Target, a UPF0149 family protein from a Gammaproteobacteria bacterium: MSDEHEEVERRLASADLDLSGAEVHGLLCGLLCGKATDAVELWLAELFPQPEAGDLLFEECRRTLQRLHDRTLASMTDPGMGFTLLLPADQKPIRLRAQGVRDWCEGFLYGLGLAGAADDRTFSQSTKESLLDISEIARMSVDTLDENDEEEEEALMQVTEFLRVAVMLVYDELAGIRAGGHD

Starting nanobody: QVQLVESGGGLVQAGDSLRLSCAASGRTSRIKAMAWFRQAPGKEREFVAAIDWSDGSTYYADSVRGRFTISKDNAKNTVNLRMNSLKSEDTAIYYCAAAILYIEGPYRPQVLYSYWGQGTQVTVSS

Modelled complex:
């Protein structure tokens, strides 16, 4: 299972979707952070605007995405589960992995907006700063990256870890804001 | 493997100007941007200014826009920060930083910076 991103992309391609696995996962994470009503249904509706009932390739893709949703949500709500971004495997070229980071960030910001979390009056200053940082990382260029540059590898790894932590903090903070004591 | 050395800090009066310099050495050909960050006692490190190393585009935090100017000298691999109209709120340790991942400005996220200097103290007395 070390190449879950490739499996998700294969299912997306089989369903004739021109989307990266990272983009799809980022969108899900944005919806979950924004506390979208029926996040999984909104996510699937956004990915499949014209679903075809009975299509085996569509149904296999949907089931794969449902499992990805279930694992992602569990990892965001259980501190022992270890949330991670769905990105190309570490052995893939750095340009592909960096493109995955960009795709993930773009998906995340889009998903947060789709969830109706566009009104930032309720965001903490820390959450606002994290979202600005994510938006700037989404503009990262992949064309200048050098295969076999250990320093660029380390830099990309640090950005990826930053994103992982930032998402979890945003998730927790927005849960606290929405609830106010209605648990 | 980039080394950054800041210089030019000191004690000045409010309203004064000061110029910081940062010399980069080592494998500098991979630098995509250089920046200044600052950290006041008890506060988090914050972005001050950045310069894109290829096209020279500059970016500033709102708190320093119009007062500070970042510039580069490619021949010396240095970046400079000219600080005018200094205020007591500008008191901080100023850090030079270098990024090797390219983004399309403004280079504010600290995580983009792989190399950091040791910092230089700027103190602005009223």
């Amino acid at each position: 299972m070390s190449d879950e991103h490739e499996e998700v992309e294969r299912r997306l391609a089989s369903a004739d979707l021109d989307l990266s696995g990272a983009e799809v996962h980022g969108l899900l994470c944005g919806l979950l952070c924004g506390k979208a009503t029926d996040a999984v249904e909104l996510w699937l509706a956004e990915l499949f605007p014209q679903p075809e009932a009975g299509d085996l390739l569509f149904e296999e893709c949907r089931r794969t995405l449902q499992r990805l949703h279930d694992r992602t949500l569990a990892s965001m709500t259980d501190p022992g589960m270890g949330f991670t971004l769905l990105l190309p495997a570490d052995q893939k070229p750095i340009r592909l992995r960096a493109q995955g980071v960009r795709d993930w960030c773009e998906g995340f910001l889009y998903g947060l907006g789709l969830a109706g979390a566009a009104d930032d009056r309720t965001f903490s200053q820390s959450t606002k700063e994290s979202l600005l940082d994510i938006s700037e990382i989404a503009r990262m260029s992949v064309d200048t990256l050098d295969e076999n540059d250990e320093e660029e590898e380390e830099a990309l790894m640090q950005v990826t870890e930053f994103l992982r932590v930032a998402v979890m903090l945003v998730y927790d903070e927005l849960a606290g804001i929405r609830a106010g004591g209605h648990d | 493997q980039v080394q950054l050395v800041e210089s030019g800090g000191g004690l000045v009066q409010a309203g004064d100007s000061l110029r910081l310099s940062c010399a980069a050495s080592g494998r500098t050909s991979r630098i995509k941007a250089m920046a200044w960050f600052r950290q006041a006692p008890g506060k988090e490190r914050e972005f001050v200014a950045a310069i894109d190393w290829s096209d020279g585009s500059t970016y500033y935090a709102d708190s320093v826009r119009g007062r500070f100017t970042i510039s580069k000298d490619n021949a010396k691999n240095t970046v400079n920060l000219r600080m005018n109209s200094l205020k007591s709120e500008d008191t901080a340790i100023y850090y030079c930083a270098a990024a090797i991942l390219y983004i399309e400005g403004p280079y504010r996220p600290q995580v983009l910076y792989s190399y950091w200097g040791q910092g230089t103290q700027v103190t602005v007395s009223s």

The site was an acidic, largely helical surface. The target's D133, E136 and R139 lay on one helical stretch, M140, S141, T144, D146 and D149 in the following loop, and E151, E152, A155, Q158, V159 and F162 on the next helix. The starting nanobody bound mainly through CDR3, while R27 and R30 of CDR1 formed salt bridges with target carboxylates. Residues are numbered sequentially along each chain.

All structures and outcomes were computed, not measured, with each mutation judged by how a prediction model rated the interface. Each trial was built on, and compared with, the best design so far, called the reference.

Trial 1 combined L101I and I103L in CDR3 and came out behind in the prediction. Binder residue 101 kept its packing on the target's A155 and added M140, whereas residue 103 held on to M140 but lost R139. Both mutations changed shape without changing hydrophobicity, but their effects could not be separated.

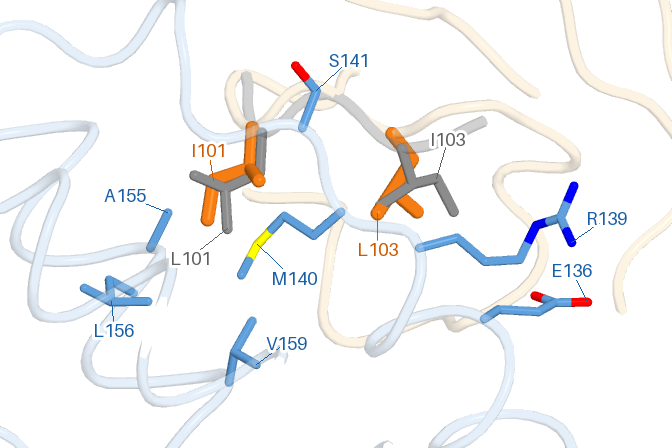
L101I and I103L near the target's R139, M140 and A155, with old side chains gray, new ones orange and target residues blue. In every panel, a dashed line is a polar contact in that particular model; the text follows the consensus of the predictions, so the two can differ.

Trial 2, I100T in CDR3, was predicted to be severely damaging. The binder's I100 had packed against the target's E151, E152 and A155, and with threonine the model found no reliable binding arrangement. A smaller, polar side chain probably covered A155 and the glutamates' aliphatic stems less well.

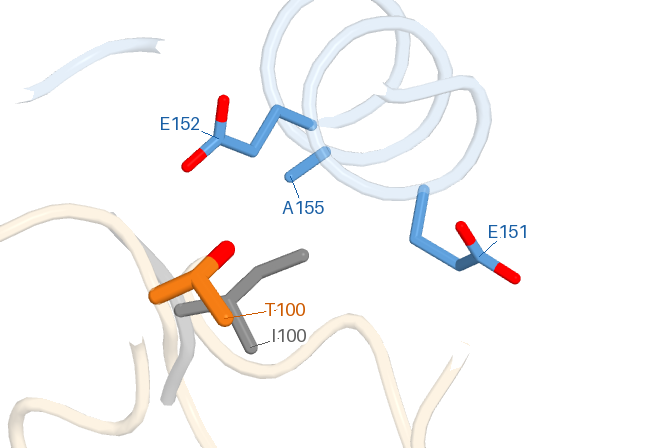
I100T with the target's E151, E152 and A155.

Trial 3 paired I100L with I103V and was expected to enhance affinity. Direct packing narrowed, with L100 retaining only the target's E151 and V103 only M140. Elsewhere, however, the binder's K32 gained a salt bridge to E152, and Y107 a backbone hydrogen bond to E136. The pair may have let the loops settle more favorably, though neither mutation could be credited alone. This design became the reference.

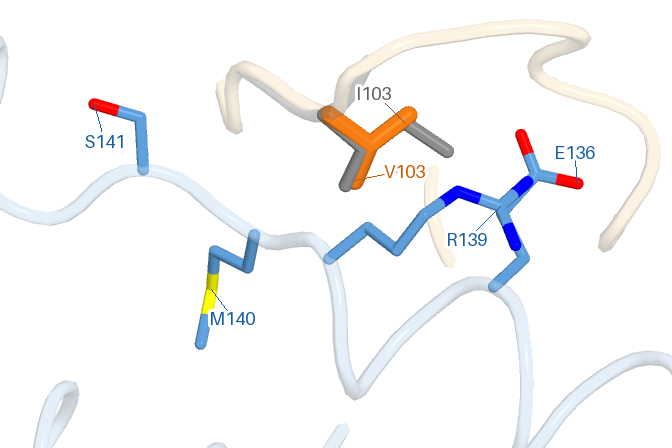
I103V with the target's E136, R139, M140 and S141.

In trial 4, V103H was expected to reduce affinity sharply. Valine had rested on the target's M140, while the histidine variant yielded no dependable complex. The larger, polar ring was presumably a poor replacement for a compact aliphatic group beside methionine.

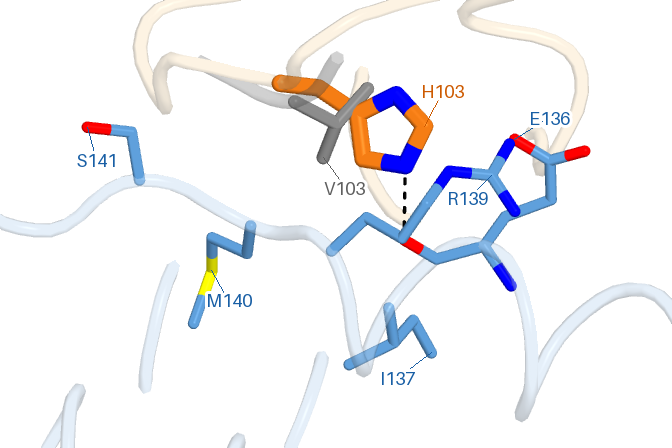
V103H with the target's E136, R139 and M140.

Trial 5, Y107N in CDR3, was predicted to be tolerated, with no real change. Asparagine preserved the backbone hydrogen bond to the target's E136, suggesting that the aromatic ring contributed little. Nearby, the binder's V103 gained packing on R139 and G105 lost its hydrogen bond to that residue. The reference kept Y107.

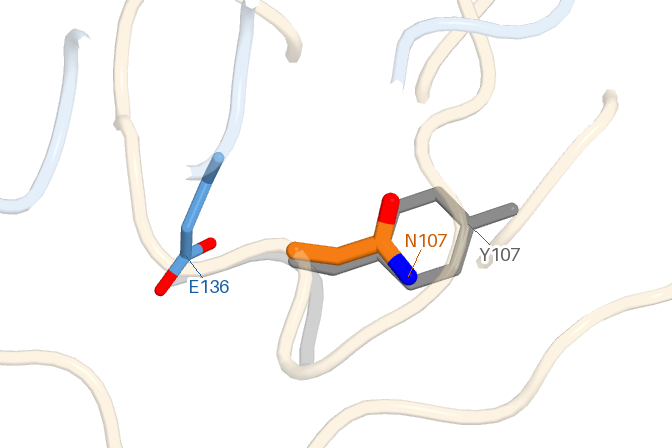
Y107N beside the target's E136.

Trial 6 combined K32D in CDR1 with Y107N and came out far behind in the prediction. The binder's K32 salt bridge to the target's E152 gave way to a hydrogen bond from D32 to T144. N107 scarcely reached E136, and G105 again lost its bond to R139. Since Y107N alone had been neutral, the likely cause was K32D, which put a negative charge against an acidic patch.

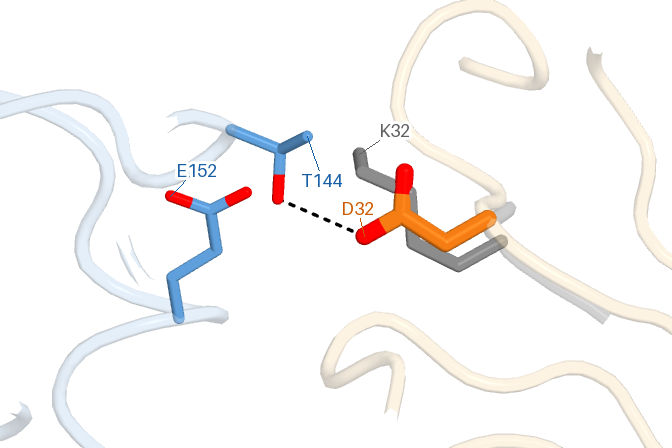
K32D with the target's T144 and E152.

Y102F in CDR3, tested in trial 7, was expected to reduce affinity. Phenylalanine kept both the packing and the backbone-to-backbone hydrogen bond with the target's S141, and the binder's R30 gained a salt bridge to D146. The contacts therefore did not explain the decline, although removing the hydroxyl may have left too nonpolar a group in polar surroundings.

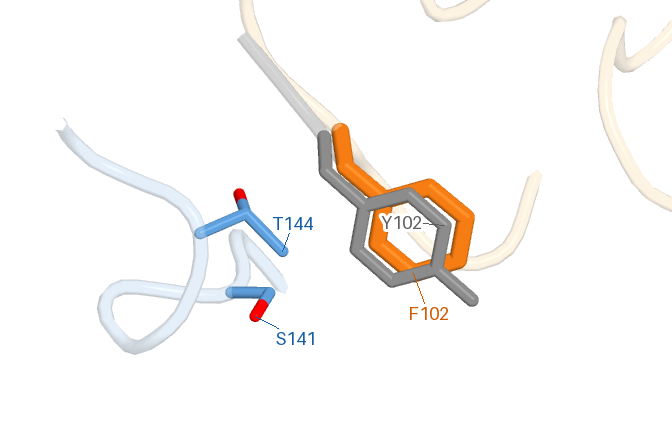
Y102F with the target's S141 and T144.

Trial 8, P109G in CDR3, was predicted to be advantageous. Proline had packed on the target's D133 and E136, whereas glycine made a backbone hydrogen bond to E136. The binder's V111 and Y113 also gained backbone hydrogen bonds to Q158, and L112 packed on E136. Glycine has the amide hydrogen that proline lacks and allows more backbone conformations, which plausibly helped the loop fit against both helices. The mutation was carried into the reference.

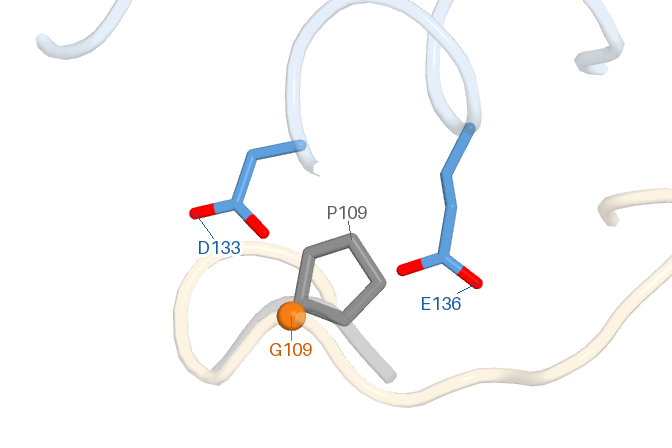
P109G with the target's D133 and E136.

In trial 9, E104D in CDR3 left the predicted affinity essentially unchanged. Both acids made only marginal contact with the target's R139, so shortening the side chain apparently gave up little. E104 was retained.

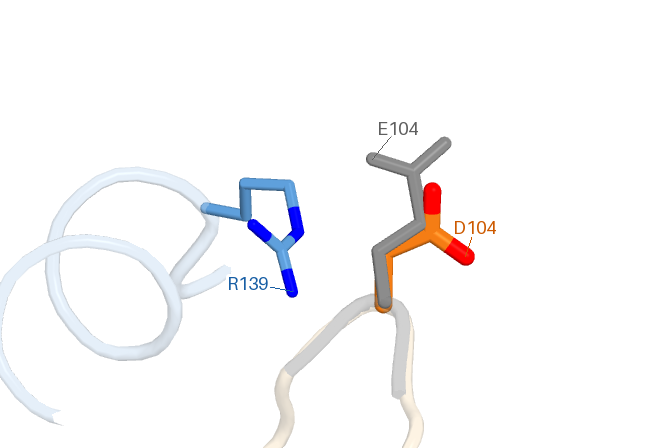
E104D beside the target's R139.

Trial 10, S114Y in CDR3, came out level in the prediction. Serine had only grazed the target's A155, while tyrosine packed on E151, E154 and A155 and hydrogen-bonded to E154. The binder's E104 also gained a backbone-to-backbone bond with R139. The added contacts brought no net benefit, and S114 stayed.

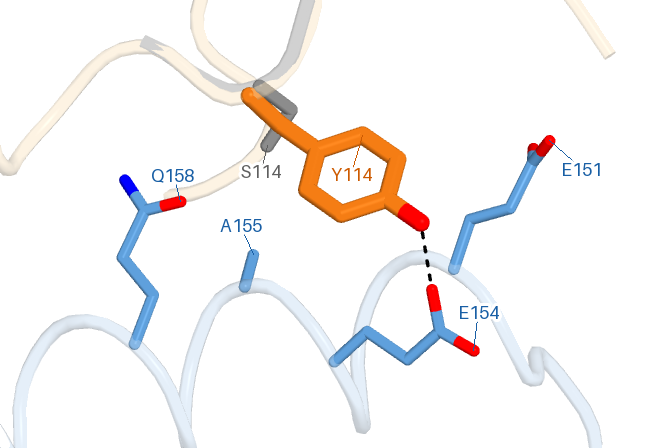
S114Y with the target's E151, E154, A155 and Q158.

Trial 11 introduced Y113H and Y115W at the end of CDR3, and the pair was predicted to be highly damaging. The binder's Y113 had made a backbone hydrogen bond to the target's Q158, and Y115 a hydrogen bond to E151. The variant could not be placed with confidence. Tryptophan is bulkier and lacks tyrosine's hydroxyl, and histidine may have supported the loop differently, but either change could have been responsible.

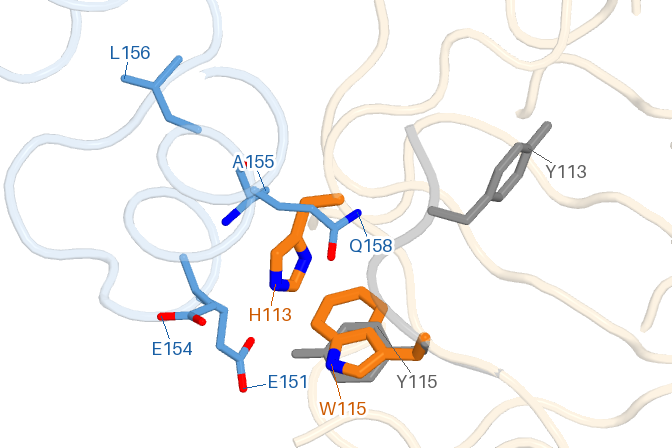
Y113H and Y115W laid onto the earlier design's pose, near the target's E151, A155 and Q158.

For R30M in CDR1, trial 12, the prediction was a large reduction in affinity. The binder's R30 had formed salt bridges with the target's D149 and E152 and a hydrogen bond to the backbone of T144. Methionine offers length but neither the charge nor the hydrogen-bond donors, and no trustworthy complex emerged.

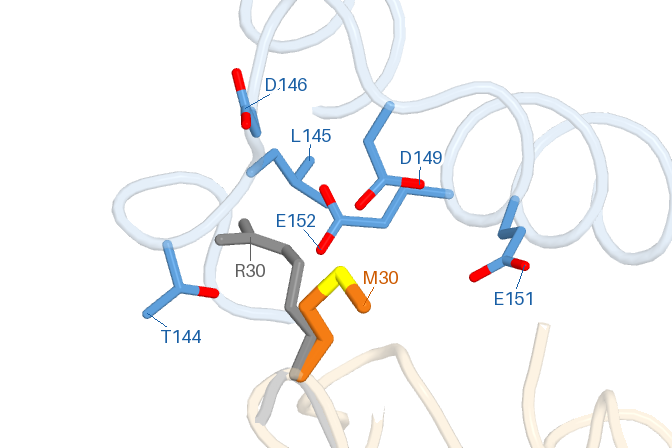
R30M laid onto the earlier design's pose, near the target's T144, D149 and E152.

Trial 13, R30L, also came out behind in the prediction, though less severely. Leucine packed on the target's E151 in place of arginine's salt bridges and hydrogen bond. Both substitutions suggested that nonpolar side chains could not replace a cation in this acidic cluster.

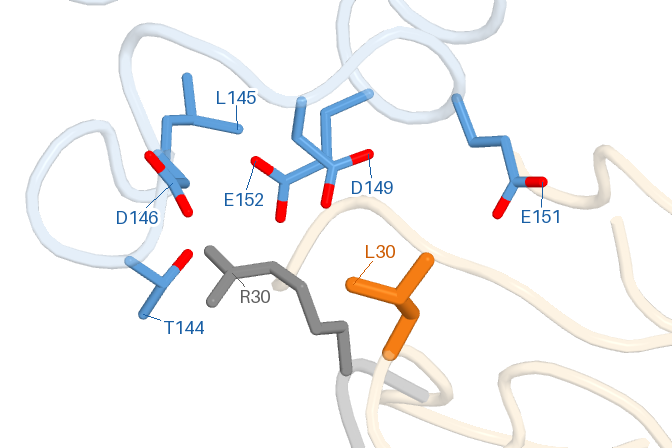
R30L with the target's T144, D149, E151 and E152.

In trial 14, S114Q was expected to reduce affinity. Glutamine packed on the target's A155, which serine had hardly reached. The binder's E104 gained a backbone bond to R139, but K32 lost its packing on T144, and V111 exchanged its packing and hydrogen bond at Q158 for contact with D133. Because the larger tyrosine had been tolerated, this loop rearrangement was a likelier cause than size alone.

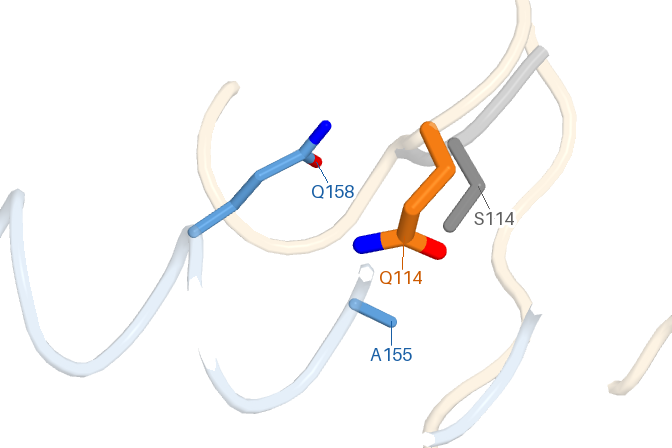
S114Q with the target's A155 and Q158.

Trial 15, V111T in CDR3, fell far behind in the prediction. Valine had packed on the target's Q158, V159 and F162. Threonine kept only F162 of these, and instead packed on and hydrogen-bonded to D133. The backbone bonds from binder residues 111 and 113 to Q158 both disappeared. As the two side chains are similar in shape, the hydroxyl probably drew this residue away from its hydrophobic seat.

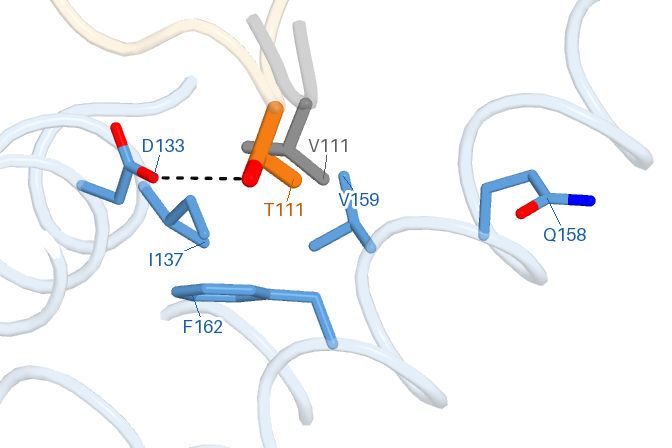
V111T with the target's D133, Q158, V159 and F162.

V103R, in trial 16, was predicted to be strongly damaging. Arginine gave up valine's contact with the target's M140, packed on E136 and R139, and formed a salt bridge with E136, but brought its charge close to that of R139. The binder's Q110 and V111 gained contacts around D133, while K32 lost its packing on T144, G105 its bond to R139 and P106 its packing on E136. As with histidine, a large polar group seemed to fit poorly, here with repulsion as an added cost.

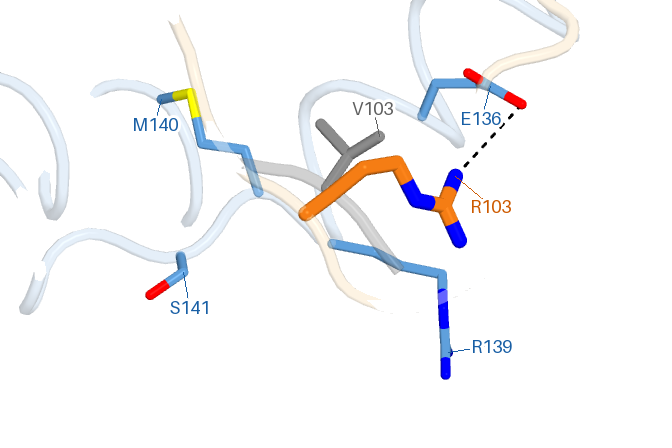
V103R with the target's E136, R139 and M140.

Trial 17, Y102K, came out ahead in the prediction. Lysine kept tyrosine's packing and backbone-to-backbone hydrogen bond with the target's S141, and the binder's E104 gained a salt bridge to R139. Lysine made no salt bridge itself, but its charge may have suited the acidic surface. A preference for a polar tip would also fit the result with phenylalanine. This variant became the reference.

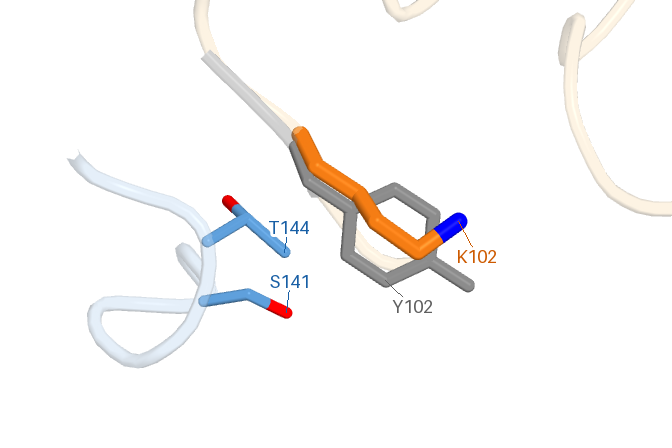
Y102K with the target's S141 and T144.

Trial 18 combined V103L with G109P and was expected to reduce affinity. L103 packed on the target's E136 as well as M140, while P109 replaced glycine's hydrogen bond to E136 with packing on D133 and E136. The binder's R108 gained a salt bridge to E136, but Y107 lost its backbone bond there, and E104 traded its packing and salt bridge with R139 for a backbone bond. Restoring proline plausibly undid the benefit seen in trial 8, although leucine's share was not isolated.

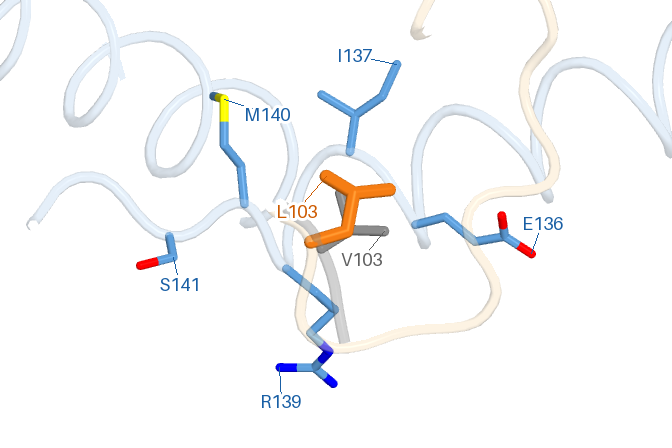
V103L with the target's E136, R139 and M140.

The best design was that of trial 17, carrying I100L, Y102K, I103V and P109G. It came out far ahead of the starting nanobody in the prediction, with a confidently modelled interface.

Final nanobody: QVQLVESGGGLVQAGDSLRLSCAASGRTSRIKAMAWFRQAPGKEREFVAAIDWSDGSTYYADSVRGRFTISKDNAKNTVNLRMNSLKSEDTAIYYCAAALLKVEGPYRGQVLYSYWGQGTQVTVSS

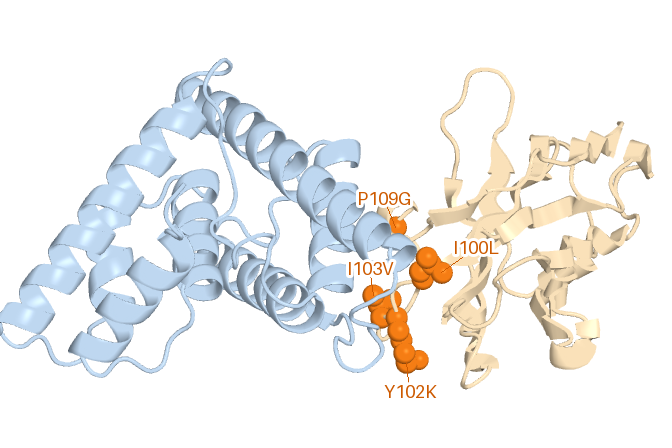
The final complex, with the target pale blue, the binder pale orange and the side chains that differ from the start as orange spheres.

Overall, the predictions favored a binder with positive side chains at CDR1 positions 30 and 32, facing the target's D149 and E152. In CDR3 they favored aliphatic residues at 100 and 101 against E151, E152, M140 and A155, a compact valine at 103 on M140, and valine at 111 on Q158, V159 and F162. Lysine was preferred at 102, and glycine at 109, within a loop whose backbone bonded to the target's E136, R139, S141 and Q158. Tyrosines at 113 and 115 were best retained, though they were only tested together. The predictions argued against removing or reversing the CDR1 charges, placing polar groups at 100, 103 or 111, and using phenylalanine at 102, proline at 109 or glutamine at 114. Extra contacts or a new salt bridge were not enough in themselves, particularly when existing backbone bonds were lost in exchange.